Single-residue changes in a minibinder against an archaeal FMN-binding split barrel protein

Target sequence: MNEIPGLEESFKNHNVIYLITFDKDGESHSRPMTNYNKNPYGLLWFPTFRNTQKVKDIEENPKVRILFPSGDSDFFFEIEGTASFASRTEVQQKWEWWYLFWHPNQHDKFWIDRSSDHPDRIIINVEPEEARLIHRDRIDYVDKPYRTVRVREALERRK

Starting binder sequence: MDYSKRVKELIKEAKKLIKELKEMAKDDPDIQEQLKRAEKELEMAEKMFEFMQKNGEVSDFDWFFLIQMLDDLLERLDLLLIDVIKKMR

The target is a general stress protein with an FMN-binding split barrel domain, from a Candidatus Bathyarchaeota archaeon. The 89-residue binder meets it mainly through two helices. Binder helix 2 lies against target F49 and the loop bearing H118 and D120. Helix 3 runs from an aromatic region of the target (Y36, W95, W98, W102), past T48 to K56, to a target helix bearing Y146, R147 and R150. All structures and effects on binding are computed predictions, not measurements.

Trial 1. Put simply, E41L is predicted to leave the binder holding the target about as tightly as before. In helix 2, E41 rests against target F49, hydrogen-bonds to H118 and forms a salt bridge with R121. Leucine keeps only the F49 contact, which suggests that the polar bonds are dispensable or that nonpolar packing offsets their loss. The starting design is retained.

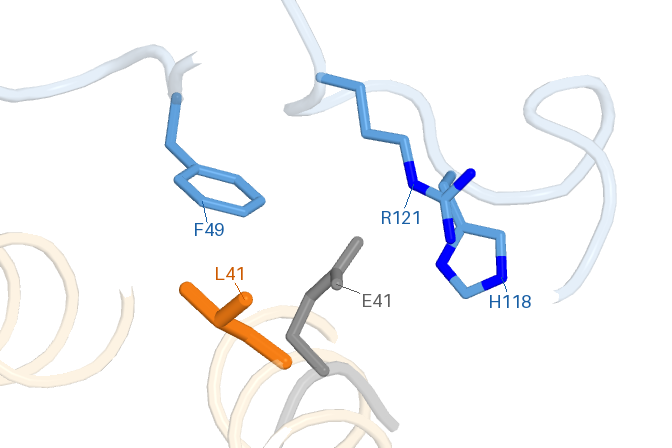
E41L beside target F49, H118 and R121, with the old side chain in gray, the new one in orange and target residues in blue. Here and below, any dashes link polar atoms that lie close in one sampled model; only those that persist from model to model count as bonds in the text.

Trial 2. The E75K change is predicted to hurt binding severely. In helix 3, E75 lies against target T52, Q53 and Y146 and hydrogen-bonds to the Q53 backbone. The lysine variant cannot be placed reliably, so its contacts are unknown. A positive charge probably suits this site poorly, given the nearby target K54 and R150. The change is discarded.

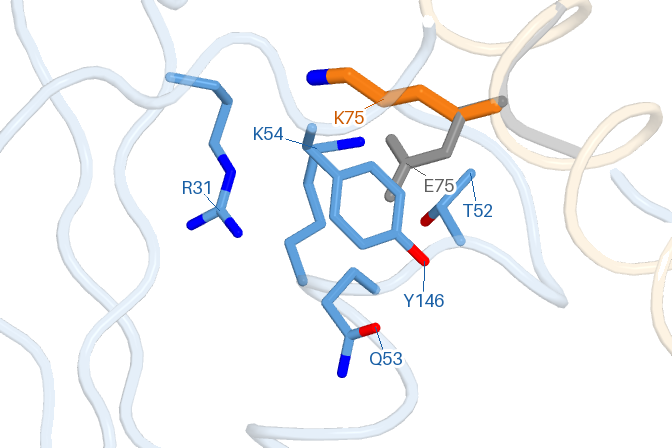
E75K laid onto the earlier design's pose, with target T52, Q53, K54 and Y146.

Trial 3. For E75D, the model gives improved binding to the target. Aspartate keeps the negative charge on a side chain one carbon shorter. It no longer rests on target Y146, but preserves the T52 contact and the Q53 backbone hydrogen bond and adds a salt bridge with R150. That charge pair plausibly explains the gain, and this variant becomes the best design so far.

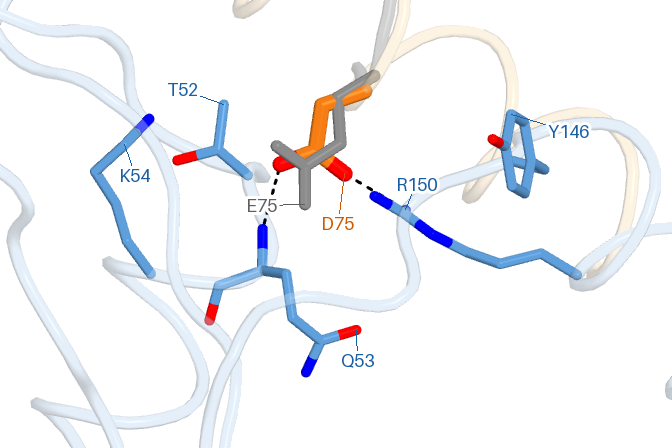
E75D with target T52, Q53, Y146 and R150.

Trial 4. Under I85L, predicted binding is essentially unaffected. Near the end of helix 3, I85 touches target L155 and R158, whereas leucine touches A154 and R158. The two similarly sized nonpolar side chains appear to cover this target helix equally well, and I85 stays.

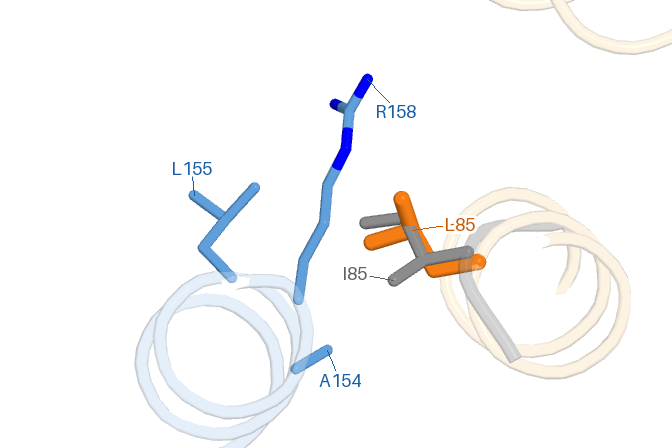
I85L with target A154, L155 and R158.

Trial 5. D75F yields a much worse binder in the prediction. No dependable arrangement of the complex emerges. Phenylalanine cannot reproduce the aspartate's hydrogen bond to the target Q53 backbone or its salt bridge with R150, and the ring may also be too bulky for this polar site. D75 is kept.

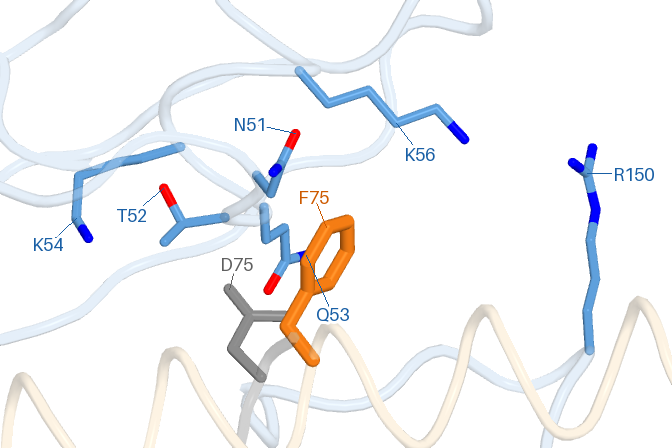
D75F with target T52, Q53, K54 and R150.

Trial 6. Once R76M is made, the modelled interaction with the target is strengthened. In helix 3, R76 contacts target F49 and T52 and pairs with D120. Methionine instead lies against target N51, and binder M48 gains a contact with target W98. A flexible, uncharged side chain may be easier to bury here than arginine, even at the cost of a salt bridge. R76M joins E75D in the best design so far.

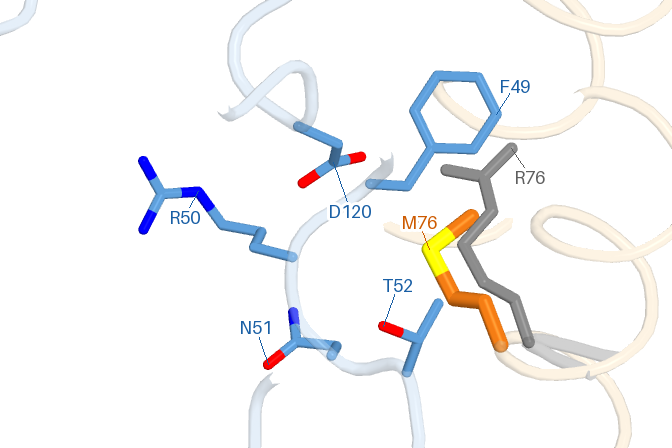
R76M with target F49, N51, T52 and D120.

Trial 7. In short, N55L is expected to make the binder hold the target less tightly. Neither residue at this binder loop position touches the target consistently. Elsewhere, binder F61 and L73 gain contacts with target N35 and F49, while binder M48 and D78 lose packing against target F110 and R147. These shifts do not clearly explain the result, though asparagine can support turn shapes that leucine adopts poorly. N55 is retained.

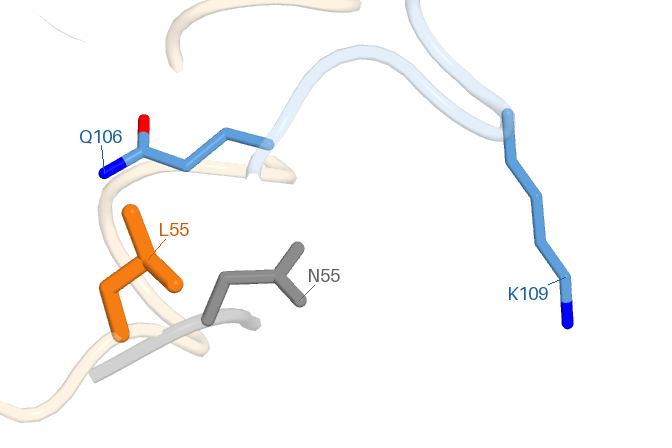
N55L with target Q106 and K109.

Trial 8. The L73M change is computed to be about neutral for binding. Both leucine and methionine only graze target F49 from helix 3, so the exchange probably alters little of the buried surface. A new contact between binder L79 and target Q53 comes with a close approach of like charges, binder R89 and target R157. The change is not adopted.

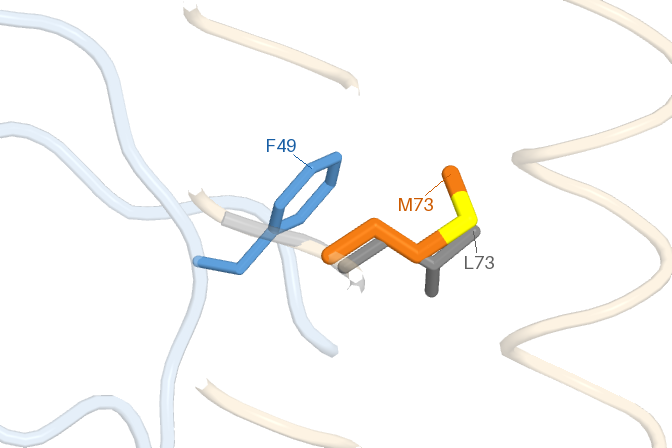
L73M with target F49.

Trial 9. For E41K, the model gives greatly impaired binding. Lysine still touches target F49, but trades the bonds to H118 and R121 for a salt bridge with D120. Meanwhile, binder R37 loses its packing against target P119 and D120, and binder M48 loses target W98. Since leucine is tolerated at position 41, the likely problem is the added positive charge, which may repel target R121 and compete with binder R37. E41 stays.

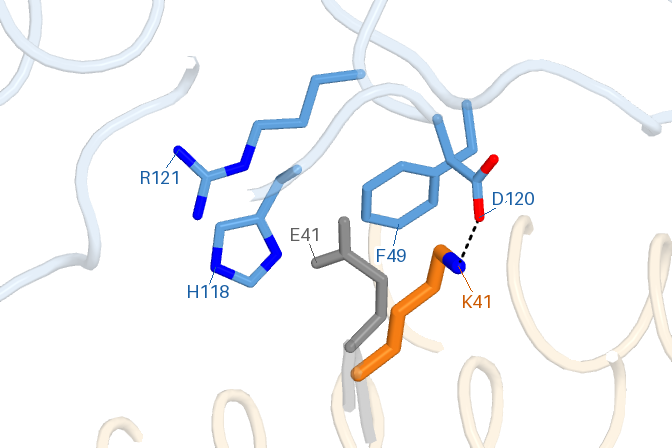
E41K with target F49, H118, D120 and R121.

Trial 10. Under D72N, predicted binding is far worse. In the middle of helix 3, D72 lies against target T48 and F49, hydrogen-bonds to T48 and forms a salt bridge with K54. Asparagine has nearly the same shape and keeps these partners, but offers K54 only a hydrogen bond. This points to the negative charge as the important feature, and D72 is kept.

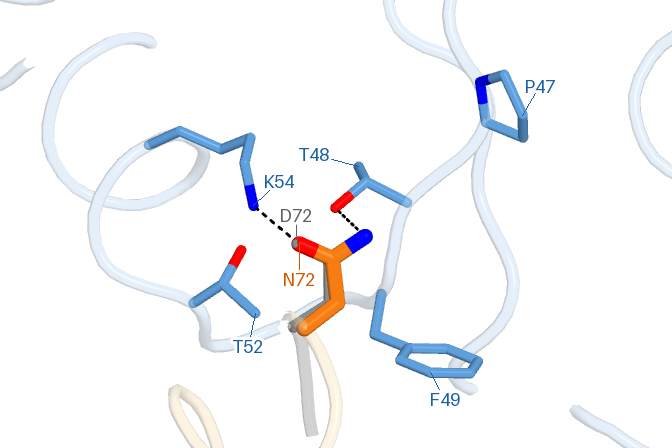
D72N with target T48, F49 and K54.

Trial 11. F51K brings no appreciable change in predicted binding. Late in helix 2, F51 rests on target Q106, K109 and F110. Lysine keeps only F110, and binder M48 loses contact with target W98 and F110. This packing apparently contributes little overall, and the best design so far is unchanged.

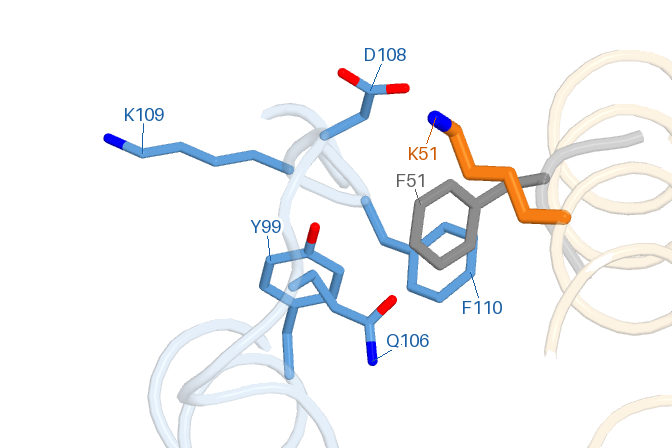
F51K with target Q106, K109 and F110.

Trial 12. Once F61L is made, the computed interaction is stronger. Early in helix 3, leucine keeps the phenylalanine's contacts with target N15, T34 and Y36 but gives up W102. One turn along, binder F65 gains contacts with target T34 and P47, so the smaller side chain may let its neighbor settle more closely. F61L is carried forward with E75D and R76M.

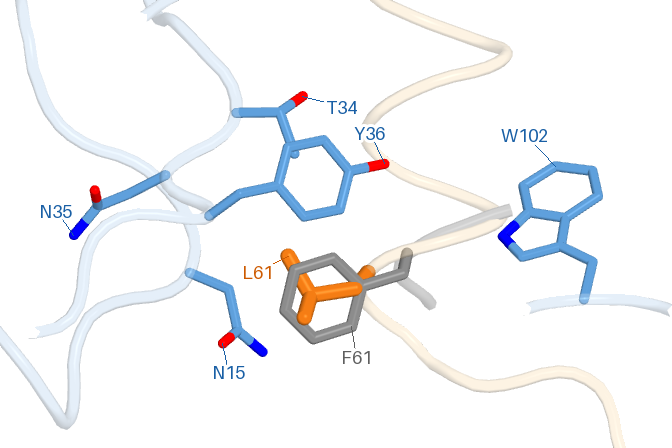
F61L with target N15, T34, Y36 and W102.

Trial 13. Put simply, D75L is predicted to make the binder hold the target much less tightly. In the best design so far, D75 hydrogen-bonds to target Y146 and the Q53 backbone and pairs with R150. Leucine touches T52 and Y146 but makes none of those bonds. Binder K40 also loses its hydrogen bond to target D117, and binder L79 its contact with R150. Nonpolar contact appears unable to replace the carboxylate, and the change is discarded.

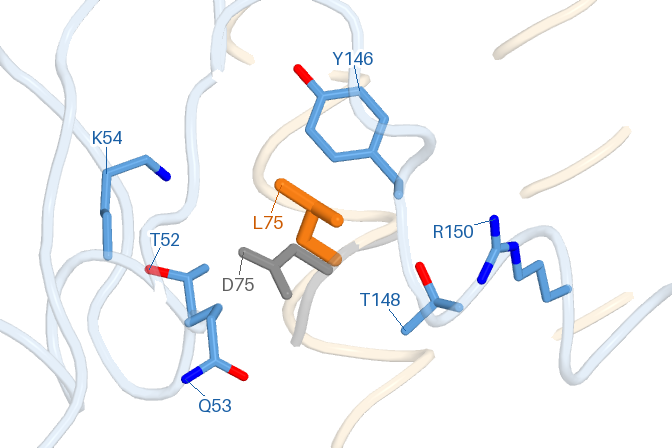
D75L with target T52, Q53, Y146 and R150.

Trial 14. The F51K change, now made alongside F61L, is about neutral for modelled binding. Here F51 contacts target H103 and Q106, whereas lysine contacts W111. The shifting partners and the repeated outcome suggest a loosely constrained part of the interface. F51 remains.

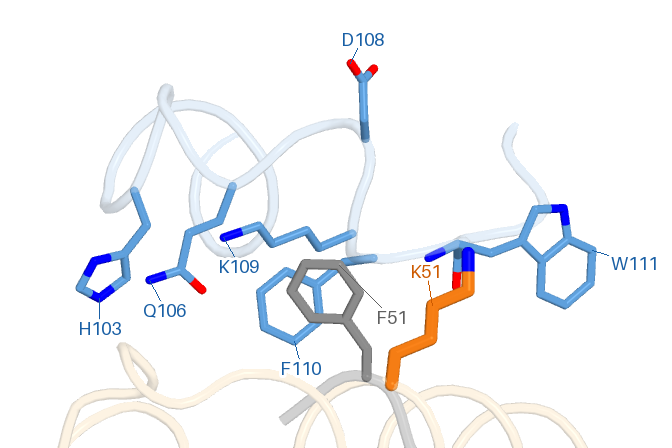
F51K with target H103, Q106 and W111.

Trial 15. For D62M, the model gives essentially unaltered binding. This helix 3 position moves from touching target W102 to touching F101. Binder I82 gains target V151, while binder F65, D78 and I85 lose target W98, V151 and A154, respectively. Any benefit of methionine beside the aromatic residues may be offset by those losses. D62 is retained.

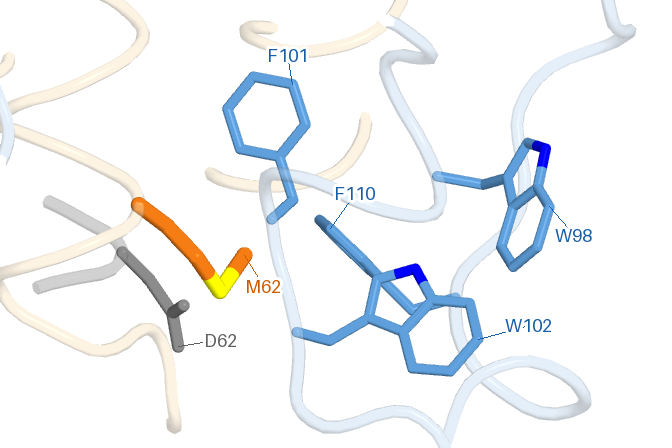
D62M with target W98, F101 and W102.

Trial 16. Under K40E, predicted binding is about the same. In helix 2, K40 hydrogen-bonds to the backbone of target D117 and leans on H118. Glutamate makes no lasting contact, and binder E41 also loses its packing against H118. These interactions seem to add little, perhaps because they are exposed to water. The change is not adopted.

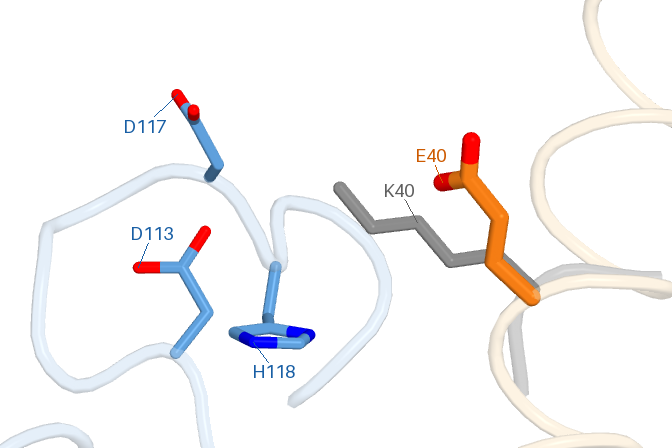
K40E with target D113, D117 and H118.

The best design overall carries E75D, R76M and F61L. It is predicted to bind far better than the starting design, and its interface is modelled with confidence.

Final binder sequence: MDYSKRVKELIKEAKKLIKELKEMAKDDPDIQEQLKRAEKELEMAEKMFEFMQKNGEVSDLDWFFLIQMLDDLLDMLDLLLIDVIKKMR

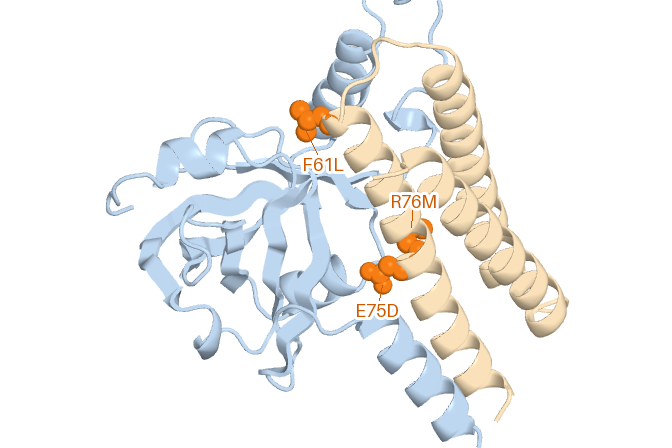
The final complex, with the target in pale blue, the binder in pale orange and the side chains changed by F61L, E75D and R76M as orange spheres.

Against this target, the predictions chiefly favor acidic residues at binder positions 72 and 75 in helix 3. D72 pairs with target K54, and even asparagine is a poor substitute. At 75, facing the target Q53 backbone and R150, aspartate is preferred to glutamate, while lysine, phenylalanine and leucine are strongly disfavored. Methionine is favored over arginine at 76, where it lies against target F49 and D120 in the final model, and leucine over phenylalanine at 61, beside target Y36. Binder F64, F65, Q68 and M69 also line the interface, although no trial tests them.

The predictions tolerate the changes tried at binder positions 40, 51, 62, 73 and 85, without rewarding them. Position 41 accepts glutamate or leucine. The changes to avoid are a lysine at 41 near target R121, a leucine at loop position 55, and loss of the negative charge at 72 or 75.